Biochemist: What surface of the target does the binder cover?

Structural biologist: A mostly helical patch on a Burkholderiales decarboxylase, where leucines and alanines lie among polar and charged side chains. The structures are computed, and each effect I describe comes from a prediction of the interface, not a measurement.

Biochemist: The target sequence is MHKSHYQRFIMPTAIRIGVLIPENNTRVAEELPLWLPGCRLEVVKIPRDKGLLNAAALPAYKENALALAREKLGTGDIDVVAYGCTAAGFLLGPVGDQELARQLRENTGKPVATIASSMTSVLTQDGIRKVAVVTPYSDAVNAQLKGFISNAGIEIAAFDSLYAKDVDELGRISAQAVSHIARQTMNDDCEAMFIACAQLPTFNVLHQLETEFGRPVYSSIQAMATQIQAIAS

The starting binder, an 81-residue minibinder, is GLTVAELADEAIDFYIEPYREGRISENALANYISFAFFIAFFMPDLSIEEFLEKSREKASEEFGDEIYEEFLKAYEEDERR

The predicted pose of the binder on its target:
């Protein structure tokens, strides 16, 4: 029996969530409470430049994330810490993402969900073996995202990217643009679709696409919400 | 000179074109990127010489010596300027 993503999140929760996001992110605070009704968010924004993240920028970004998590989230008021940085997480790869989660747990004393690992977790939990993937990323980030999926034993049977050039272009991607590329990318071989990136407008798009495809459609924010709820249970 | 993180970025940028040409598989590229980012993120104090040595080993494992030698030549030419 298959339930829609909305049915899985229908029950109110009282989860207190400390979420770390890039300072340019405008979607997580809007959409995460829609997936987790009744949650209380402490939003921690990590400074970053407008350009795409790269290896030269990540060490300072990581140190800022860890310091802010300790300062703002290391109290007893938080049930779960969520690392909501998609590109930064994918660029680390599965091993680096696990190490960052370990450091965040150490710095805050709280259970940790990362948005990058949440992608493979929801696909694995639902038994997805062939997936269509849509991203807004560059070739380098896309390769890392594909590495996460293949490391979980899942085949990408369809793939496309909007290739956003910077954070401003990323922030202007509309729900209609997301729906359009999703329709162009989905094919009959895929058991599901994953729409990556915590800055894409996805909450309303997922239901429409699931109805149209007759198959599950996941997003990064929805996947993270699922893992937060699992940890808090 | 470059930092290890900057050199990692240059190496990744260099390997994108061979990847697009089909000389490096997607999985091999992802494995190299994960290696390079792990070094940059968790071992930033590595010397340039040690990074290049580890990078050679990883590149040889993932996509062979020929493509690594192309990168090394490009890196050495840039350093002479």
């Amino acid at each position: 029996m298959h339930k829609s993503h909305y049915q899985r999140f229908i029950m109110p929760t009282a989860i207190r969530i400390g979420v770390l996001i890039p300072e340019n992110n405008t979607r997580v605070a809007e959409e995460l409470p829609l997936w987790l009704p009744g949650c209380r968010l402490e939003v921690v924004k990590i400074p970053r430049d407008k350009g795409l993240l790269n290896a030269a920028a990540l060490p300072a970004y990581k140190e800022n994330a860890l310091a802010l998590a300790r300062e703002k989230l290391g109290t007893g008021d938080i049930d779960v810490v969520a690392y909501g940085c998609t590109a930064a997480g994918f660029l680390l790869g599965p091993v680096g993402d696990q190490e960052l989660a370990r450091q965040l747990r150490e710095n805050t004393g709280k259970p940790v969900a990362t948005i990058a690992s949440s992608m493979t977790s929801v696909l694995t939990q639902d038994g997805i073996r062939k997936v269509a993937v849509v991203t807004p990323y560059s070739d380098a980030v896309n390769a890392q995202l594909k590495g996460f999926i293949s490391n979980a034993g899942i085949e990408i049977a369809a793939f496309d990217s909007l290739y956003a050039k910077d954070v401003d272009e990323l922030g202007r991607i509309s729900a209609q643009a997301v729906s359009h590329i999703a329709r162009q990318t989905m094919n009959d071989d895929c058991e599901a679709m994953f729409i990556a990136c915590a800055q894409l407008p996805t909450f309303n798009v997922l239901h429409q696409l699931e109805t149209e495809f007759g198959r599950p459609v996941y997003s990064s924010i929805q996947a993270m919400a699922t893992q937060i709820q699992a940890i808090a249970s | 000179g470059l930092t290890v993180a900057e050199l990692a970025d240059e190496a990744i940028d260099f390997y994108i074109e061979p990847y697009r040409e089909g000389r490096i598989s997607e999985n091999a590229l992802a494995n190299y990127i994960s290696f390079a980012f792990f070094i940059a993120f968790f071992m930033p104090d590595l010397s340039i010489e040690e990074f290049l040595e580890k990078s050679r080993e990883k590149a040889s494992e993932e996509f062979g010596d020929e493509i690594y030698e192309e990168f090394l030549k490009a890196y050495e030419e840039d350093e002479r300027r």

The first mutant changes binder isoleucine 33 to leucine and alanine 40 to serine. What happens?

Structural biologist: Both sit in helix 2, Ile33 against target Ala140 and Gln144, Ala40 grazing target Ala55 and Pro59. The mutant ranks higher and becomes the parent, the design we build on. Its contacts are unchanged, so they don't explain the gain, and neither mutation can take sole credit.

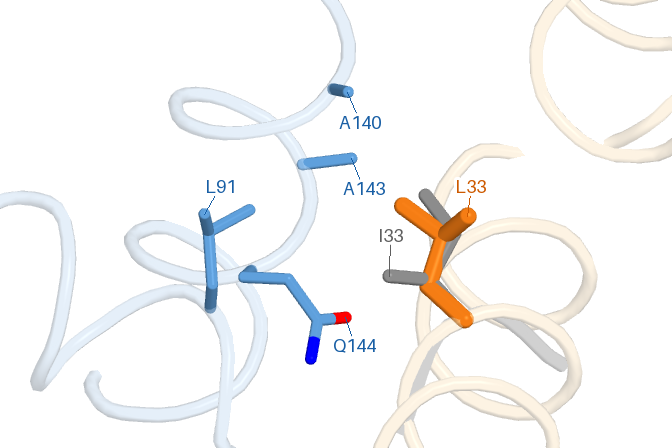
Isoleucine 33 to leucine, with the old side chain gray, the new one orange, and target Leu91, Ala140, Ala143 and Gln144 blue. The close-ups each come from a single predicted structure, whose polar contacts are dashed; the discussion ignores those that don't recur across predictions.

Biochemist: What about phenylalanine 14 to tyrosine with isoleucine 16 to threonine, in helix 1?

Structural biologist: Phe14 has no lasting target contact, while Ile16 rests on target Asp139. The modelled interaction gets much weaker, with no reliable placement of the binder. Either mutation could be responsible.

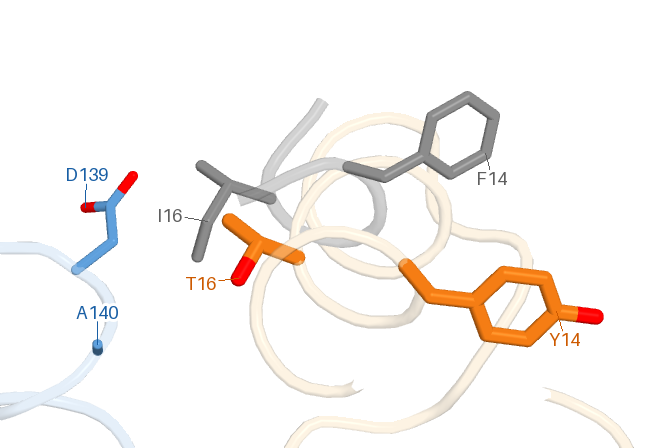
Isoleucine 16 to threonine and phenylalanine 14 to tyrosine, with target Asp139 and Ala140.

Biochemist: And isoleucine 16 to threonine alone?

Structural biologist: Replacing that same neighbour of Asp139 comes out behind in the prediction. The binder sits differently, with Thr16 just brushing target Glu30. The larger, nonpolar isoleucine probably helps hold the original arrangement, and it stays.

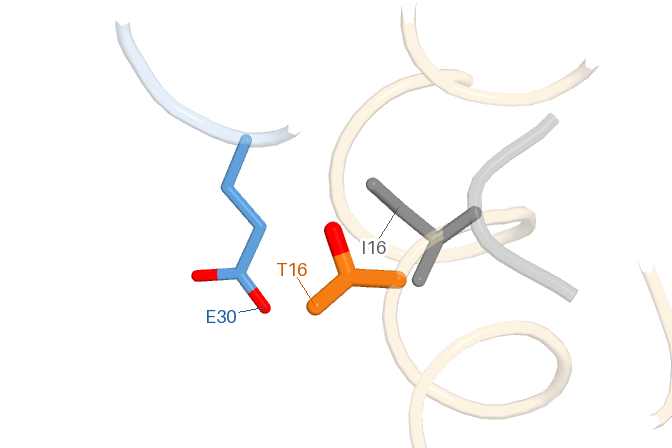
Isoleucine 16 to threonine near target Glu30, with the old binder laid onto the new pose.

Biochemist: Glutamate 6 to phenylalanine, serine 34 to histidine and phenylalanine 37 to leucine?

Structural biologist: Glu6 skims target Ala56, Ser34 hydrogen-bonds to target Gln144, and Phe37 lies against target Asn54, Ala55, Leu58 and Leu91. This mutant ranks far lower and has no dependable pose. Histidine may be too bulky to replace serine's bond, but the three effects can't be separated.

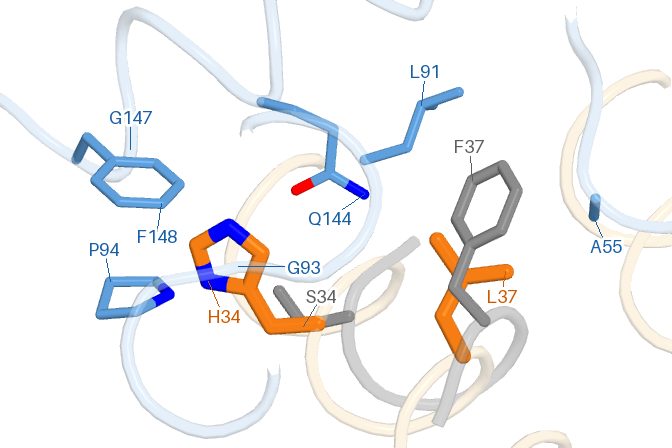
Serine 34 to histidine and phenylalanine 37 to leucine, with target residues including Ala55, Leu91 and Gln144.

Biochemist: How about glutamate 26 to proline with asparagine 27 to glutamate?

Structural biologist: Glu26 forms a salt bridge with target Lys146, and Asn27 lightly touches target Ser150. The modelled interaction gets weaker. Neither replacement keeps a steady contact. Binder Phe38 and Phe42 pick up target Val95 and Lys62, while Ala5 and Phe37 lose target Ala56 and Asn54. The missing salt bridge is a plausible cause.

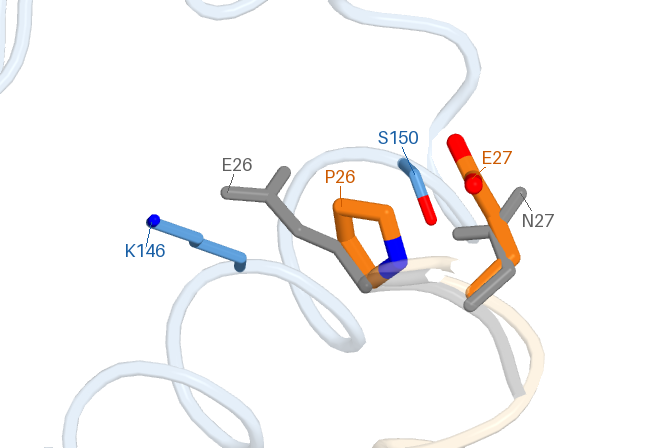
Glutamate 26 to proline and asparagine 27 to glutamate, with target Lys146 and Ser150.

Biochemist: Phenylalanine 37 to asparagine?

Structural biologist: That removes the ring lying on target Asn54, Ala55, Leu58 and Leu91. The mutant comes out ahead in the prediction and is the new parent. Asn37 still touches both leucines and hydrogen-bonds to Leu91's backbone, which a phenyl ring cannot do and which may explain the gain. Binder Ala5, Asp9 and Phe38 also settle against target Pro59, Ala56 and Gly96 respectively, though Asp9 loses its hydrogen bond to Ala56's backbone.

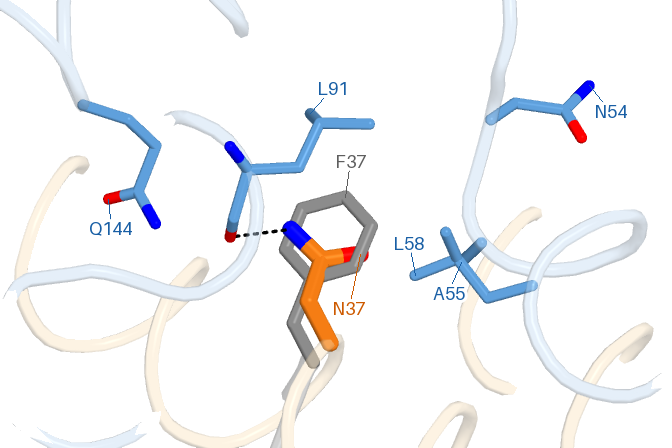
Phenylalanine 37 to asparagine, with target Asn54, Ala55, Leu58, Leu91 and Gln144.

Biochemist: Alanine 8 to leucine, glutamate 26 to lysine and serine 40 to leucine?

Structural biologist: Ala8 grazes target Ala55, Ser40 now hydrogen-bonds to that residue's backbone, and Glu26 pairs with target Lys146. The combination falls far behind in the prediction, without a trustworthy pose. Lysine facing lysine should repel, and either leucine could crowd Ala55.

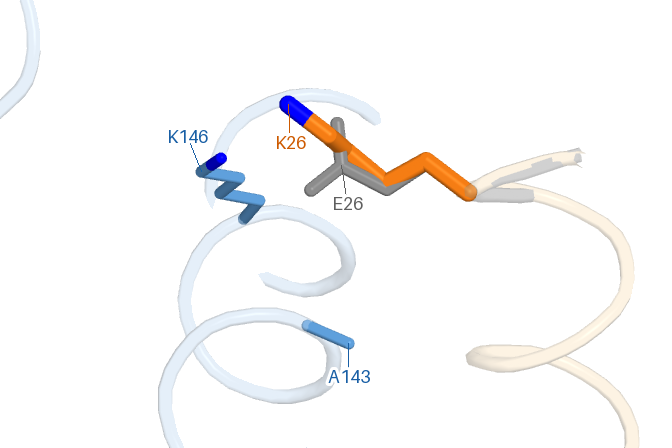
Glutamate 26 to lysine near target Ala143 and Lys146, with the mutant laid onto the parent's pose.

Biochemist: What does phenylalanine 42 to leucine do?

Structural biologist: Phe42, in helix 2, covers target Gly96, Glu99, Leu100 and Gln103. With leucine, the modelled interaction is much weaker and the placement uncertain. Hydrophobicity alone seems insufficient here. A broad, flat ring probably suits the shallow surface a helical glycine leaves.

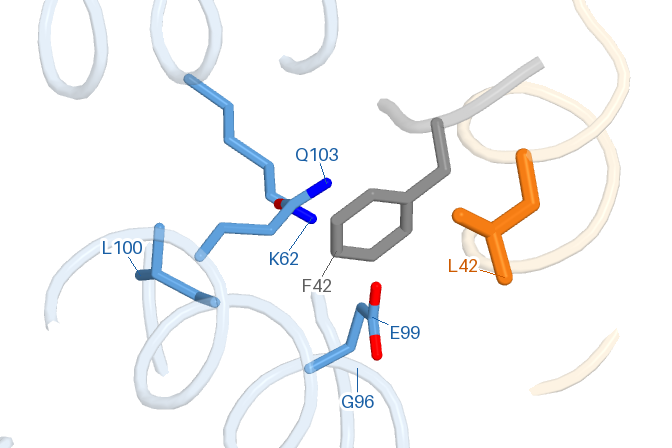
Phenylalanine 42 to leucine, with target Lys62, Gly96, Glu99, Leu100 and Gln103.

Biochemist: And serine 34 to asparagine with phenylalanine 42 to valine?

Structural biologist: These alter the hydrogen-bonding partner of target Gln144 and the same ring over Gly96. The pair ranks far lower, with no convincing pose. Valine would cover even less than leucine, though Asn34 may contribute too.

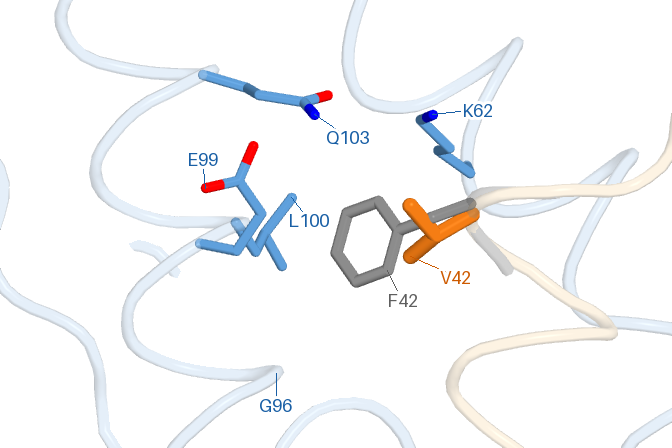
Phenylalanine 42 to valine near target Gly96, Glu99 and Leu100, with the mutant laid onto the parent's pose.

Biochemist: Leucine 2 to arginine, serine 40 to alanine and arginine 80 to glutamate?

Structural biologist: Leu2, in a loop, and Arg80, in helix 4, make no regular target contact. Ser40 touches target Ala55 and bonds to its backbone. The modelled interaction gets stronger, and all three carry into the parent. The restored Ala40 gives up the hydrogen bond but nestles against target Ala55 and Leu58, a nonpolar spot that should suit a methyl group. Arg2 and Glu80 stay off the interface, though they could help indirectly.

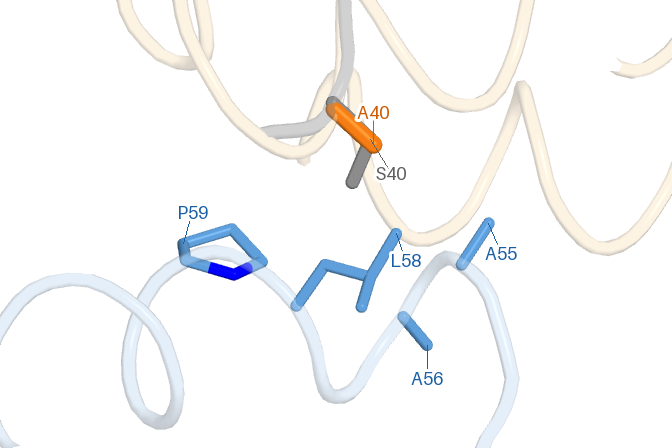
Serine 40 to alanine, with target Ala55, Ala56, Leu58 and Pro59.

Biochemist: Alanine 8 to serine with phenylalanine 42 to tyrosine?

Structural biologist: Ala8 only skims target Ala55, while Phe42 now reaches target Lys62 and Leu92 besides Gly96, Glu99, Leu100 and Gln103. The mutant comes out well behind in the prediction and cannot be placed reliably. Tyrosine's hydroxyl may not fit among those neighbours, but Ser8 could share the blame.

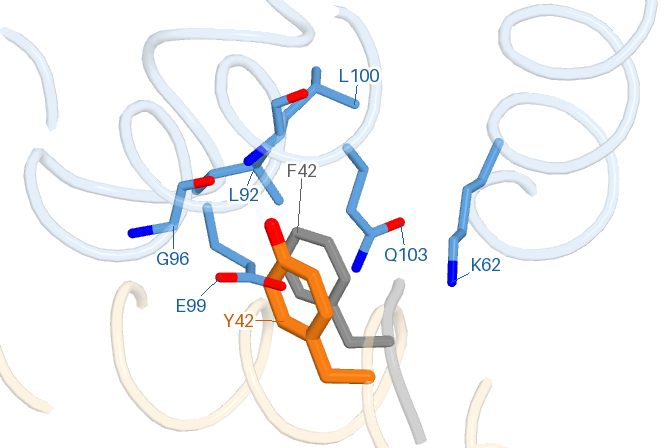
Phenylalanine 42 to tyrosine near target Lys62, Leu92, Gly96 and Leu100, with the mutant laid onto the parent's pose.

Biochemist: What if leucine 33 goes back to isoleucine?

Structural biologist: Leu33 lies against target Ala140 and Gln144. The reversal ranks far lower and leaves the pose in doubt, so leucine itself matters in this parent. The two are isomers, which points to shape: isoleucine branches nearer the backbone and may fit the helix or the target less comfortably.

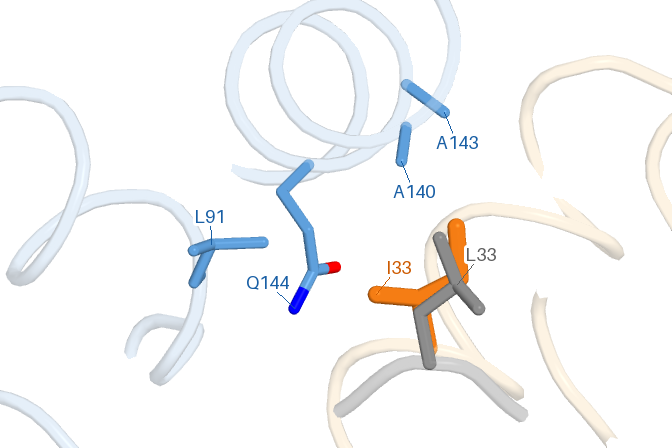
Leucine 33 to isoleucine, with target Leu91, Ala140, Ala143 and Gln144.

Biochemist: Glutamate 26 to serine with phenylalanine 42 to tryptophan?

Structural biologist: Glu26 holds the salt bridge to target Lys146, and Phe42 occupies the site around target Gly96. The modelled interaction weakens sharply, and no dependable pose emerges. Serine lacks the charge and tryptophan may be too large; either could account for it.

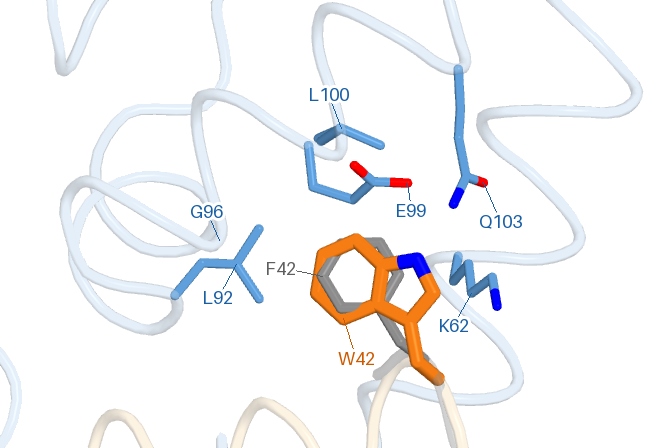
Phenylalanine 42 to tryptophan, with target Lys62, Leu92, Gly96, Glu99, Leu100 and Gln103.

Biochemist: Alanine 40 to glycine?

Structural biologist: That deletes the methyl group touching target Ala55 and Leu58. The mutant ranks much lower, with its position unresolved. Glycine probably both leaves a gap and loosens helix 2.

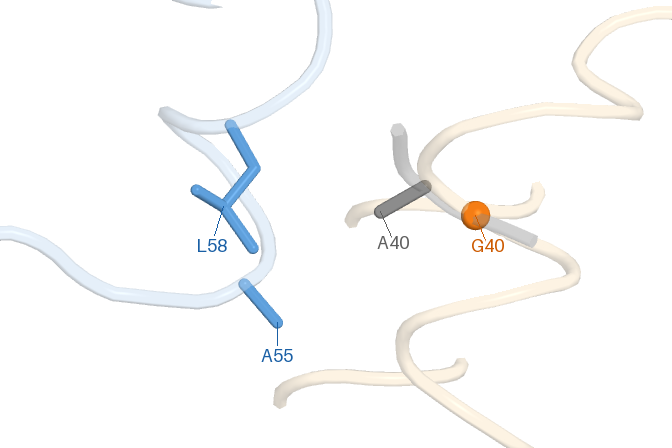
Alanine 40 to glycine, with target Ala55 and Leu58.

Biochemist: Aspartate 9 to phenylalanine, glutamate 26 to lysine and phenylalanine 42 to histidine?

Structural biologist: Asp9 sits against target Asn54, Ala55 and Ala56, Glu26 pairs with Lys146, and Phe42 spans the Gly96 site. This one lands far behind in the prediction, lacking a credible pose. Added bulk, reversed charge and a smaller, polar ring are all possible causes.

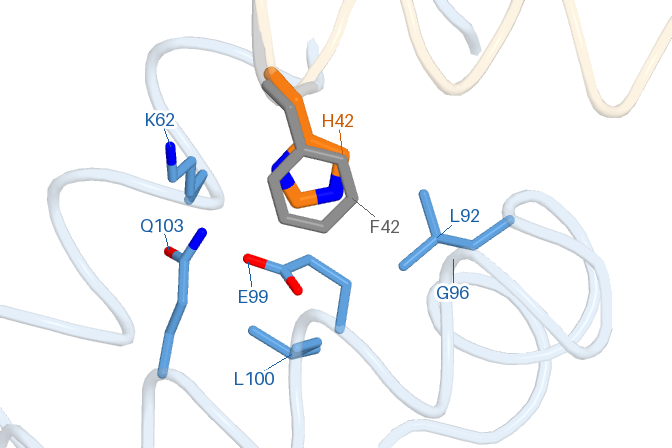
Phenylalanine 42 to histidine near target Lys62, Gly96, Glu99 and Leu100, with the mutant laid onto the parent's pose.

Biochemist: Which design is best overall?

Structural biologist: The parent carrying Arg2, Leu33, Asn37 and Glu80, with Ala40 restored. It ranks far higher than the start, and its predicted interface is confident. Its sequence is GRTVAELADEAIDFYIEPYREGRISENALANYLSFANFIAFFMPDLSIEEFLEKSREKASEEFGDEIYEEFLKAYEEDEER

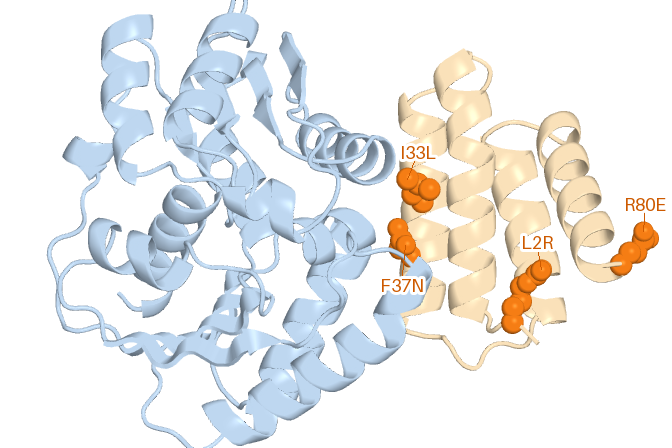
The whole final complex, with the target pale blue, the binder pale orange, and side chains that differ from the start as orange spheres.

Biochemist: So what does this target want from a binder?

Structural biologist: The predictions favor an interface led by helix 2. Phe42 covers the surface around target Gly96, beside Phe38 and Phe41. Asn37 offers a compact amide that hydrogen-bonds to target Gln144 and Leu91's backbone. Position 33 prefers leucine against target Ala140 and Gln144, and position 40 a small side chain, alanine in the best design, against target Ala55 and Leu58.

Helix 1 adds nonpolar Ile16, now on target Ala140, Asp9 against target Asn54 through Ala56, and Arg20's salt bridge to target Asp139. Ser34's bond to Gln144 and Glu26's salt bridge to Lys146 look worth keeping, though neither residue is mutated alone.

The predictions argue most directly against threonine at 16, isoleucine at 33, glycine at 40 and leucine at 42. The other replacements for Phe42, and lysine opposite target Lys146, are also best avoided, although that evidence comes only from combined mutations.